# Nanobody contacts on the sheet of an HPF/RaiA protein

A β-sheet surface crowded with charges poses an awkward chemical problem. Arginines and acids lie close together, so a charged side chain that approaches one partner risks meeting its own charge next door, while exposed backbone and nonpolar patches call for different chemistry. The target here is an HPF/RaiA family ribosome-associated protein from unclassified Betaproteobacteria, and the binder is a 126-residue nanobody.

Target sequence: MDRETLEGRIQLELAQLQARFPQVSACRSTLDEWQEDGNSRYALRLDIRWPQHQTLVSGDAKDNPLGALRAALEAAERQLQQEPGVKRGKP

Starting nanobody: QVQLQESGGGLVQAGGSLRLSCAASGNIHRIFVMGWYRQAPGKERELVASITSSGSTNYADSVKGRFTISRDNAKNTVYLQMNSLKPEDTAVYYCAALILERGGAKTPGEGSYDYWGQGTQVTVSS

Modelled complex:
């Protein structure tokens, strides 16, 4: 998967996360990639902003940037569900 | 392991400027946030400015408009440009790095930073 397609997928998933947690005012991402012990490592980092709060998330994976995305989204949802006053978005 | 090396502190007259640098080395790929804290004698250590790997910044209200944090990814270095310095800015300035090893989540705050530099003194004379 090329970088542009991966970035588009990330932005789509982040938009869906924000729809589910409408209190989130901003979510910025960075995908970091490096070699470790002969394998590619990926970390998708999220800086999630909401009124008077900031939540930092990292999802890490070996050899699979979509795995890093999945891990980051799961961690973000877990944190946002635990925060006082956070409400899920309604259809 | 991450090592942080501060530089650029010193004595300056009120109204002057200084630029602090913090160079990171070691396992830098896991650094999510770099920032500057300061501690004046008899006071608690406080956030001055921070910057995430995505470039998002936070500033203490007391320094907004006077201080600018920036980063040079190629050098793994973060800078604090301090303008319009006041005697109240006199403190030891510490560089700090926040890590999210192997994933996870953190709410940023002083206790969430994993690595700290030794500090550099900034003294602003009236």
């Amino acid at each position: 998967m090329d970088r542009e397609t991966l970035e588009g997928r990330i932005q789509l998933e982040l938009a869906q996360l924000q729809a589910r947690f409408p209190q989130v005012s901003a979510c910025r991402s960075t995908l970091d990639e490096w070699q470790e012990d002969g394998n590619s490592r990926y970390a998708l980092r999220l800086d999630i902003r909401w009124p008077q709060h900031q939540t930092l998330v990292s999802g890490d994976a070996k050899d699979n940037p979509l795995g890093a995305l999945r891990a980051a989204l799961e961690a973000a949802e877990r944190q946002l569900q635990q925060e006082p006053g956070v409400k899920r978005g309604k259809p | 392991q991450v090592q942080l090396q501060e530089s650029g502190g010193g004595l300056v007259q009120a109204g002057g400027s200084l630029r602090l640098s913090c160079a990171a080395s070691g396992n830098i790929h896991r650094i999510f946030v770099m920032g500057w804290y300061r501690q004046a004698p008899g006071k608690e250590r406080e956030l001055v400015a921070s910057i995430t790997s995505s470039g998002s910044t936070n500033y203490a209200d007391s320094v907004k408009g006077r201080f600018t944090i920036s980063r040079d990814n190629a050098k793994n270095t973060v800078y604090l440009q301090m303008n319009s310095l006041k005697p109240e800015d006199t403190a030891v300035y510490y560089c700090a790095a926040l890590i999210l090893e192997r994933g996870g989540a953190k709410t940023p705050g002083e206790g969430s930073y994993d690595y700290w530099g030794q500090g550099t003194q900034v003294t602003v004379s009236s």

All structures are models, and every verdict on binding is a prediction from the computed interface, not a measurement. Numbering runs sequentially along each chain, without an antibody scheme. A script chooses the edits, all in the binder, and each variant is compared with the incumbent, the best design up to that point.

At the start, CDR1 lies against target W34, R45 and the L56–V57 patch. CDR2 hydrogen-bonds around target R28 and D47, and CDR3 pairs its backbone with target L56 and S58.

## CDR2 and the CDR3 turn

The S56D variant is a poorer predicted binder than the starting design. In CDR2, serine 56 hydrogen-bonds to both R28 and D47 of the target. Aspartate forms a salt bridge with the arginine but brings its negative charge close to D47, and the binder loses hydrogen bonds from S54 to target T30 and from N58 to target Q54. A neutral hydroxyl can serve both charges, which probably suits this spot better.

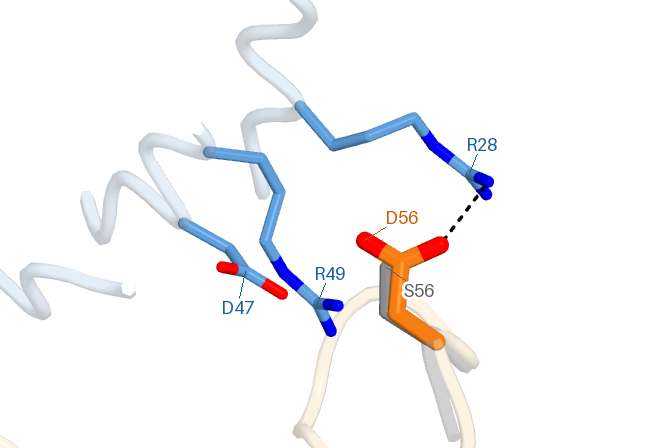
S56D beside target R28, D47 and R49, with the old side chain gray, the new one orange and target residues blue. Only one of the repeated predictions is pictured each time, with dashes for its possible hydrogen bonds; the text counts only contacts that most of the models share.

G103P, in CDR3, is predicted to destabilize the complex. The glycine only grazes target S58 and D60, and proline keeps just the faint contact with S58. Binder L100 also loses touch with target L56. Since little direct contact is at stake, the likelier cost is the constraint that proline's ring puts on the loop.

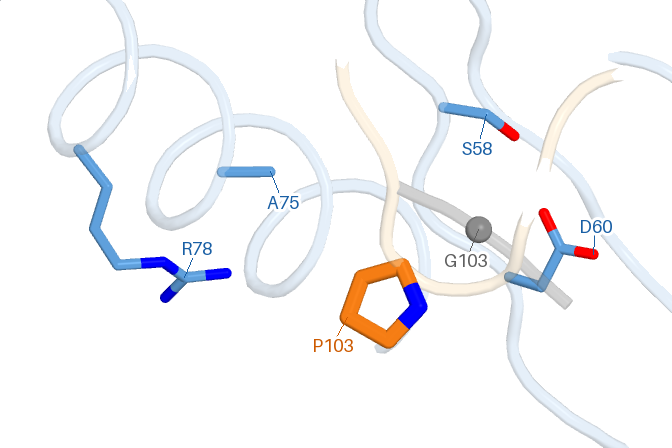
G103P with target S58, D60, A75 and R78.

Combining S56Y with G103S leaves predicted binding about the same. Tyrosine gives up the serine's hydrogen bonds and instead rests against target R28, D47 and R49. Serine 103 hydrogen-bonds to the backbone of target D60, and binder T52 gains a bond to target D47. Gains and losses may cancel, but neither edit is tested alone, and the starting design remains the incumbent.

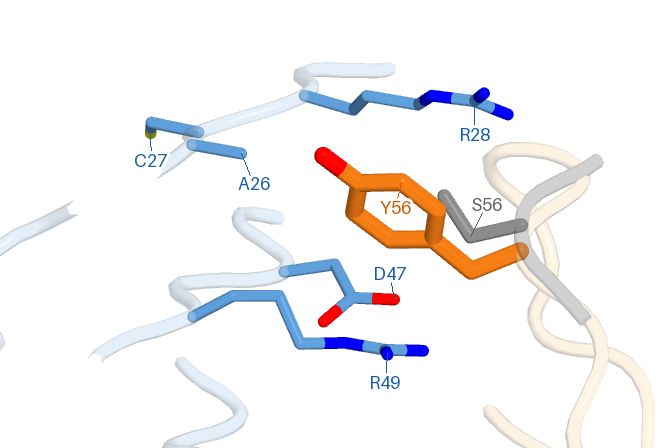
S56Y among target A26, C27, R28, D47 and R49.

S53T and S54T together are predicted to stabilize the complex. Position 53 only brushes target T30 and R45 with either side chain. Threonine 54 keeps the backbone hydrogen bond to target R28 and loses the one to T30, but it now nestles against target R28, S29, T30 and D47 and hydrogen-bonds to D47. Binder S56 loses its bond to target R28. The added methyl at 54 plausibly improves the fit, although the pair shares the credit. Both edits carry forward in the new incumbent.

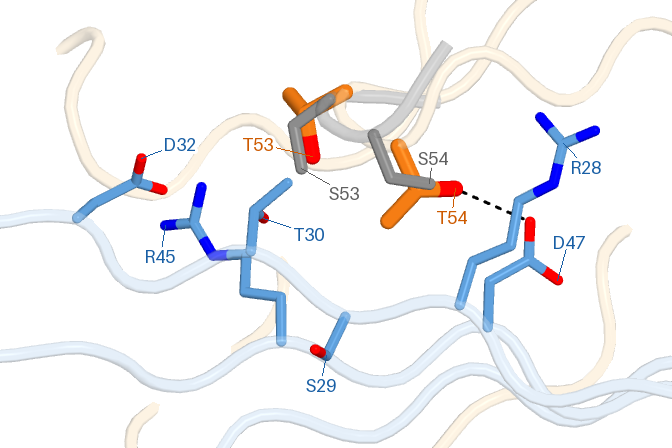
S53T and S54T against target R28, S29, T30, D32, R45 and D47.

## CDR1 and the flanks of CDR3

H29F with R102D makes a far poorer predicted binder. In the incumbent, CDR1's H29 lies against target W34 and makes a backbone hydrogen bond to R45, while CDR3's R102 touches target D60 and sits near the like charge of R41. Reversing that charge could relieve one repulsion and create another. The variant cannot be placed reliably on the target, so there are no new contacts to read and neither edit can be singled out.

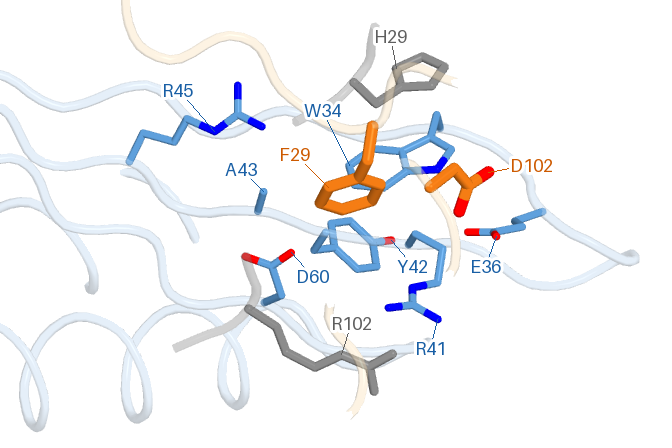
H29F and R102D laid onto the incumbent's pose, near target W34, E36, R41, R45 and D60.

Predicted binding falls when I31L is paired with P108V. Leucine 31 preserves CDR1's backbone hydrogen bond to target R45. In CDR3, valine 108 touches target Q54 and L56 as proline does, and with a backbone NH available it also bonds to the backbone of Q54. Other gains include a salt bridge from binder R102 to target E36, but binder F32 loses contact with target L46, and binder T54 with target T30. The added polar bonds apparently do not compensate for what the pair disturbs.

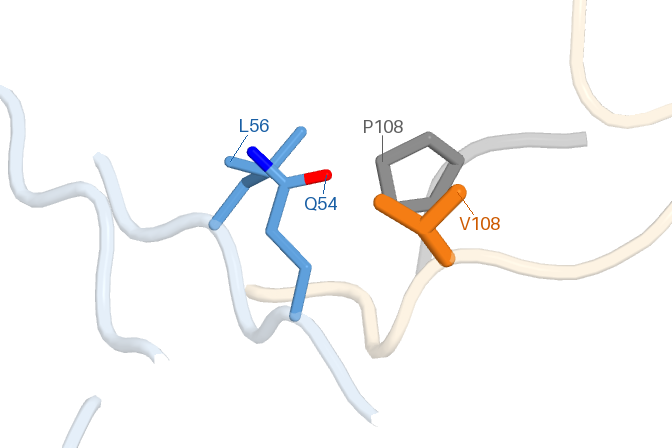
P108V next to target Q54 and L56.

P108L on its own also gives a poorer predicted binder. Like valine, leucine retains the contacts with target Q54 and L56 and adds the backbone bond to Q54. Binder A105 and T107 pick up contacts along the target's H53–V57 stretch, while binder L98 lets go of target L56. The contacts alone do not explain the decline. Proline may be useful here because it holds the loop in shape.

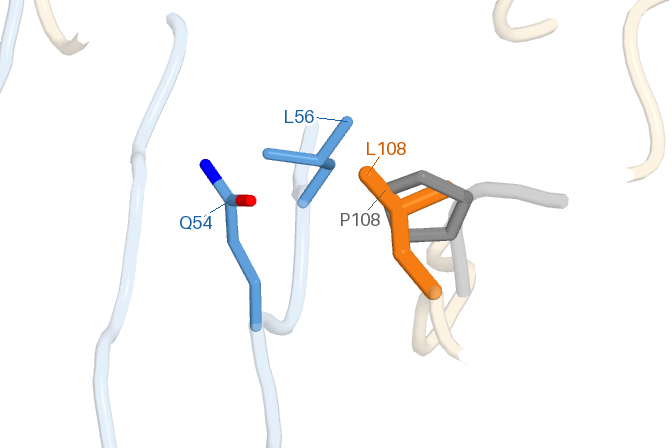
P108L next to target Q54 and L56.

R102L is predicted to destabilize the complex severely. Leucine still touches target D60 and removes the positive charge near target R41, but the whole pose shifts and binder N58 loses its hydrogen bond to target Q54. Arginine may offer a useful attraction to nearby acids such as D60, or support the loop itself. An apparent charge conflict is therefore weak grounds for replacing a residue.

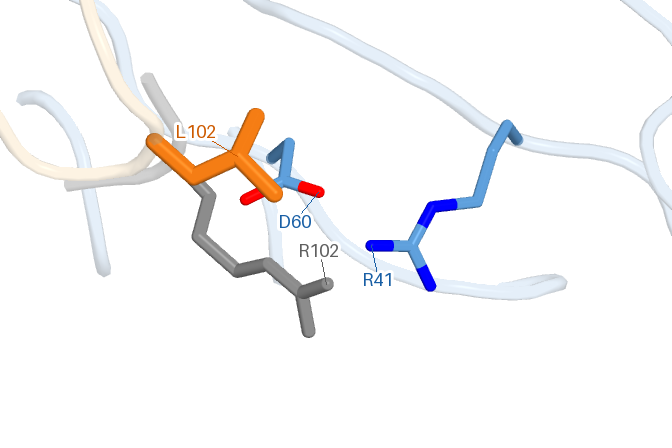
R102L with target R41 and D60.

## Polar contacts across the strands and helix

With N58E and G103N, predicted binding is essentially unchanged. Position 58 in CDR2 trades a hydrogen bond to target Q54 for a salt bridge with target R49. Asparagine 103 keeps the backbone bond that the incumbent's glycine makes to target S58, and adds a bond to the backbone of target D60. Such contacts may gain little over contact with water, and neither edit is retained. As with the earlier serine, position 103 seems able to accept a small polar side chain.

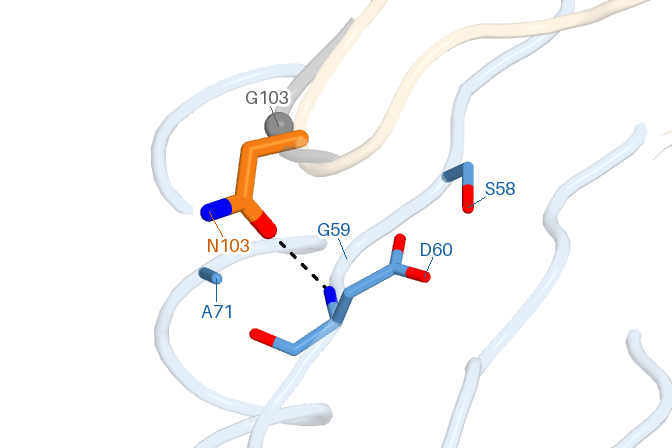
G103N near target S58, G59, D60 and A71.

The complex is predicted to be less stable with G104P. This CDR3 glycine pairs backbone to backbone with target S58, whereas proline holds no lasting contact with the target. Proline has no amide hydrogen and restricts backbone angles, either of which could disrupt the pairing.

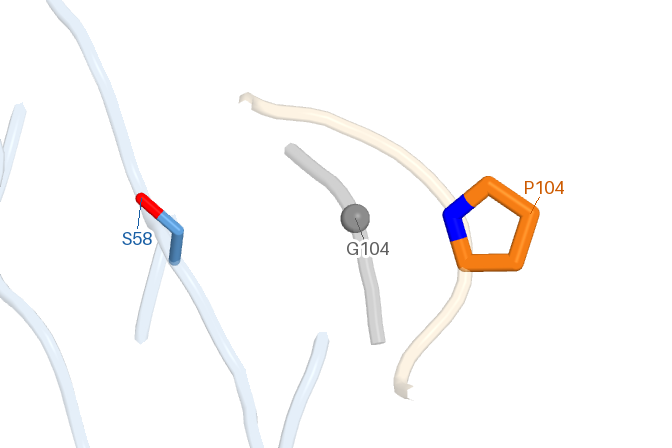
G104P beside target S58.

A much poorer predicted binder results from H29F plus T54G, and the model finds no dependable placement for it. Glycine removes the side chain that fits against target R28, S29, T30 and D47, while phenylalanine replaces the polar ring beside target W34. H29F appears in an earlier collapse too, which makes it suspect, but both variants carry a second edit that could be responsible.

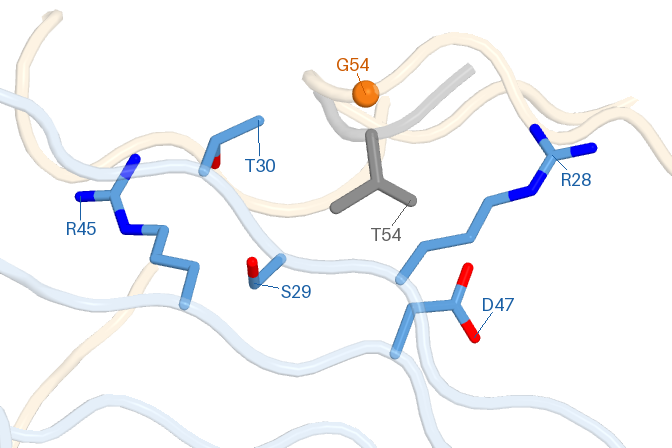
T54G laid onto the incumbent's pose, with target R28, S29, T30, R45 and D47.

A105S lowers the predicted stability of the complex. The CDR3 alanine rests against Q79 on a target helix, and serine keeps that contact while adding a hydrogen bond to it. The contacts give no reason for a loss. One possibility is that the hydroxyl pays more for shedding water than the new bond returns.

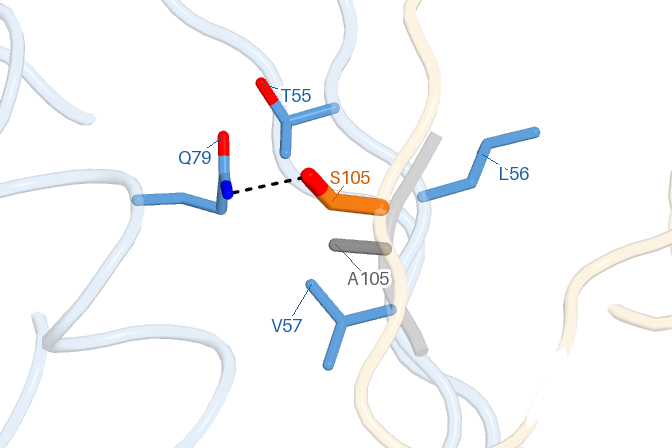
A105S with target T55, L56, V57 and Q79.

## Side-chain size and shape in the three loops

The H29Y and I31V pair is predicted to bind far more poorly. In the incumbent, both CDR1 positions make backbone hydrogen bonds to target R45, and the histidine leans on target W34. No trustworthy arrangement emerges for the variant. Every variant with a larger ring at 29 fares this way, suggesting limited room or a need for histidine's polar nitrogens, though a contribution from the shorter valine cannot be excluded.

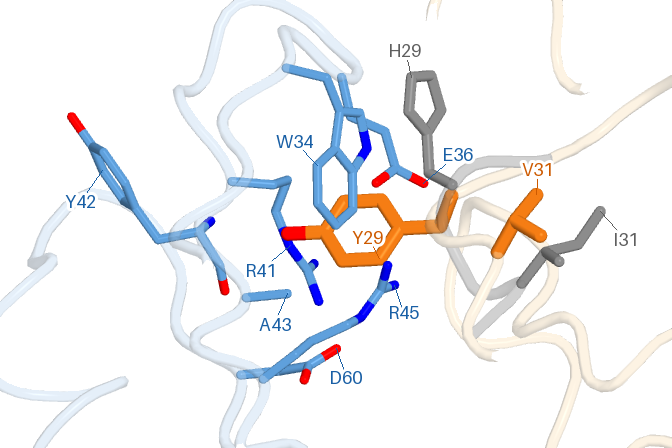
H29Y and I31V laid onto the incumbent's pose, near target W34, E36, R41, A43 and R45.

R102W is a much poorer predicted binder as well. The arginine's place by target R41 and D60 goes to a bulky, neutral ring, and the model cannot settle on a bound arrangement. Both single edits at 102 are very costly, consistent with the variant containing aspartate. This suggests that arginine's charge or flexible reach matters, and that nonpolar bulk is no substitute.

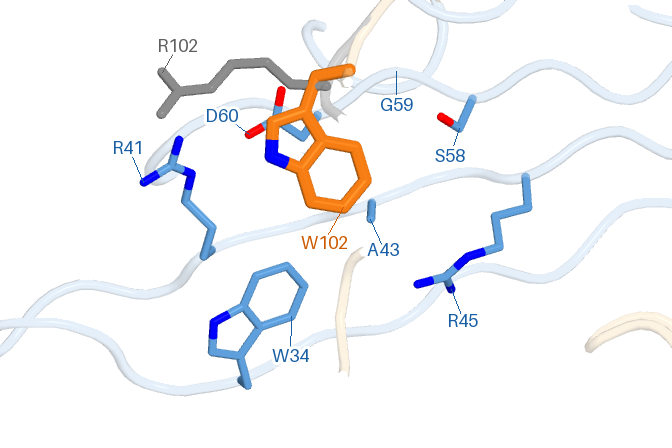
R102W among target W34, R41, R45, S58 and D60.

G104A is predicted to weaken binding. Alanine preserves the backbone pairing with target S58, and binder G103 even gains a backbone hydrogen bond to target R78, so no lost contact accounts for the result. With proline also unfavorable, the loop probably needs a backbone shape or a close approach that comes most easily to glycine.

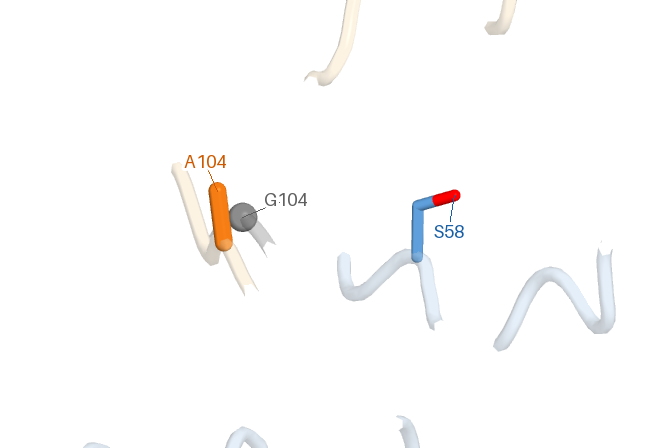
G104A beside target S58.

Introducing L100P and P108I together is predicted to destabilize the complex greatly. Binder L100 normally covers target L56, V57 and S58, while P108 meets target Q54 and L56. The variant's position on the target is too uncertain to assign contacts. Removing one proline and adding another could reshape CDR3, and the leucine's nonpolar surface is gone too, but these effects cannot be separated.

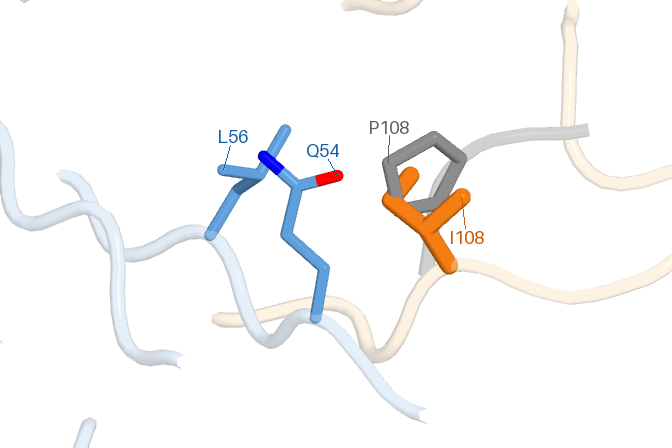
P108I next to target Q54 and L56.

T54I yields a better predicted binder and becomes the incumbent. Isoleucine gives up the hydrogen bonds to target R28 and D47, yet still lies against R28, S29, T30 and D47 and extends to target R45 and L46. The gain comes even though binder F32 loses contact with target L46, and binder L98 and L100 with target L56. Both amino acids branch at the β-carbon, but isoleucine offers more nonpolar surface. Filling this space seems to matter more than bonding to its polar groups, which also fits the variants with threonine and glycine here.

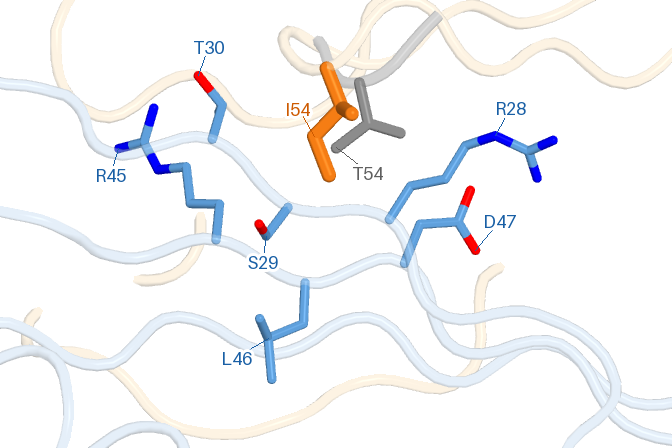
T54I against target R28, S29, T30, R45, L46 and D47.

## The resulting interface

The best design overall carries S53T and S54I relative to the start. It is a far better predicted binder than the starting nanobody, although its modelled interface is only moderately confident.

Final nanobody: QVQLQESGGGLVQAGGSLRLSCAASGNIHRIFVMGWYRQAPGKERELVASITTIGSTNYADSVKGRFTISRDNAKNTVYLQMNSLKPEDTAVYYCAALILERGGAKTPGEGSYDYWGQGTQVTVSS

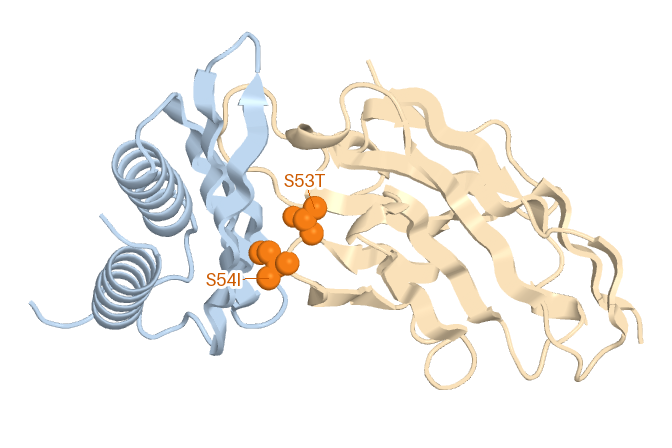
The whole final complex, with the target pale blue, the binder pale orange and side chains that differ from the start shown as orange spheres.

## What this target wants

The predictions favor a branched, nonpolar side chain at binder position 54, filling the space between target R28–T30 and R45–D47. Nearby, they favor a neutral residue at binder 56 over an acid that crowds target D47. The contribution of T53 is unresolved.

In CDR1, the modelled interface rests on H29 against target W34, backbone bonds from H29 and I31 to target R45, salt bridges from R30 to target E36 and D60, and F32 over target R45, L56 and V57. Keeping histidine at 29 is the cautious choice, although it is only ever changed in pairs.

In CDR3, the predictions favor arginine at 102, glycine at 104, alanine at 105 and proline at 108. Binder L100 covers target V57 and S58, while G104 and K106 pair with the target's backbone at S58 and L56. The models argue against new prolines in this loop and against replacing R102 with a nonpolar residue. They also caution against adding a hydrogen bond or salt bridge for its own sake, since close fit and loop shape appear to count for more on this surface.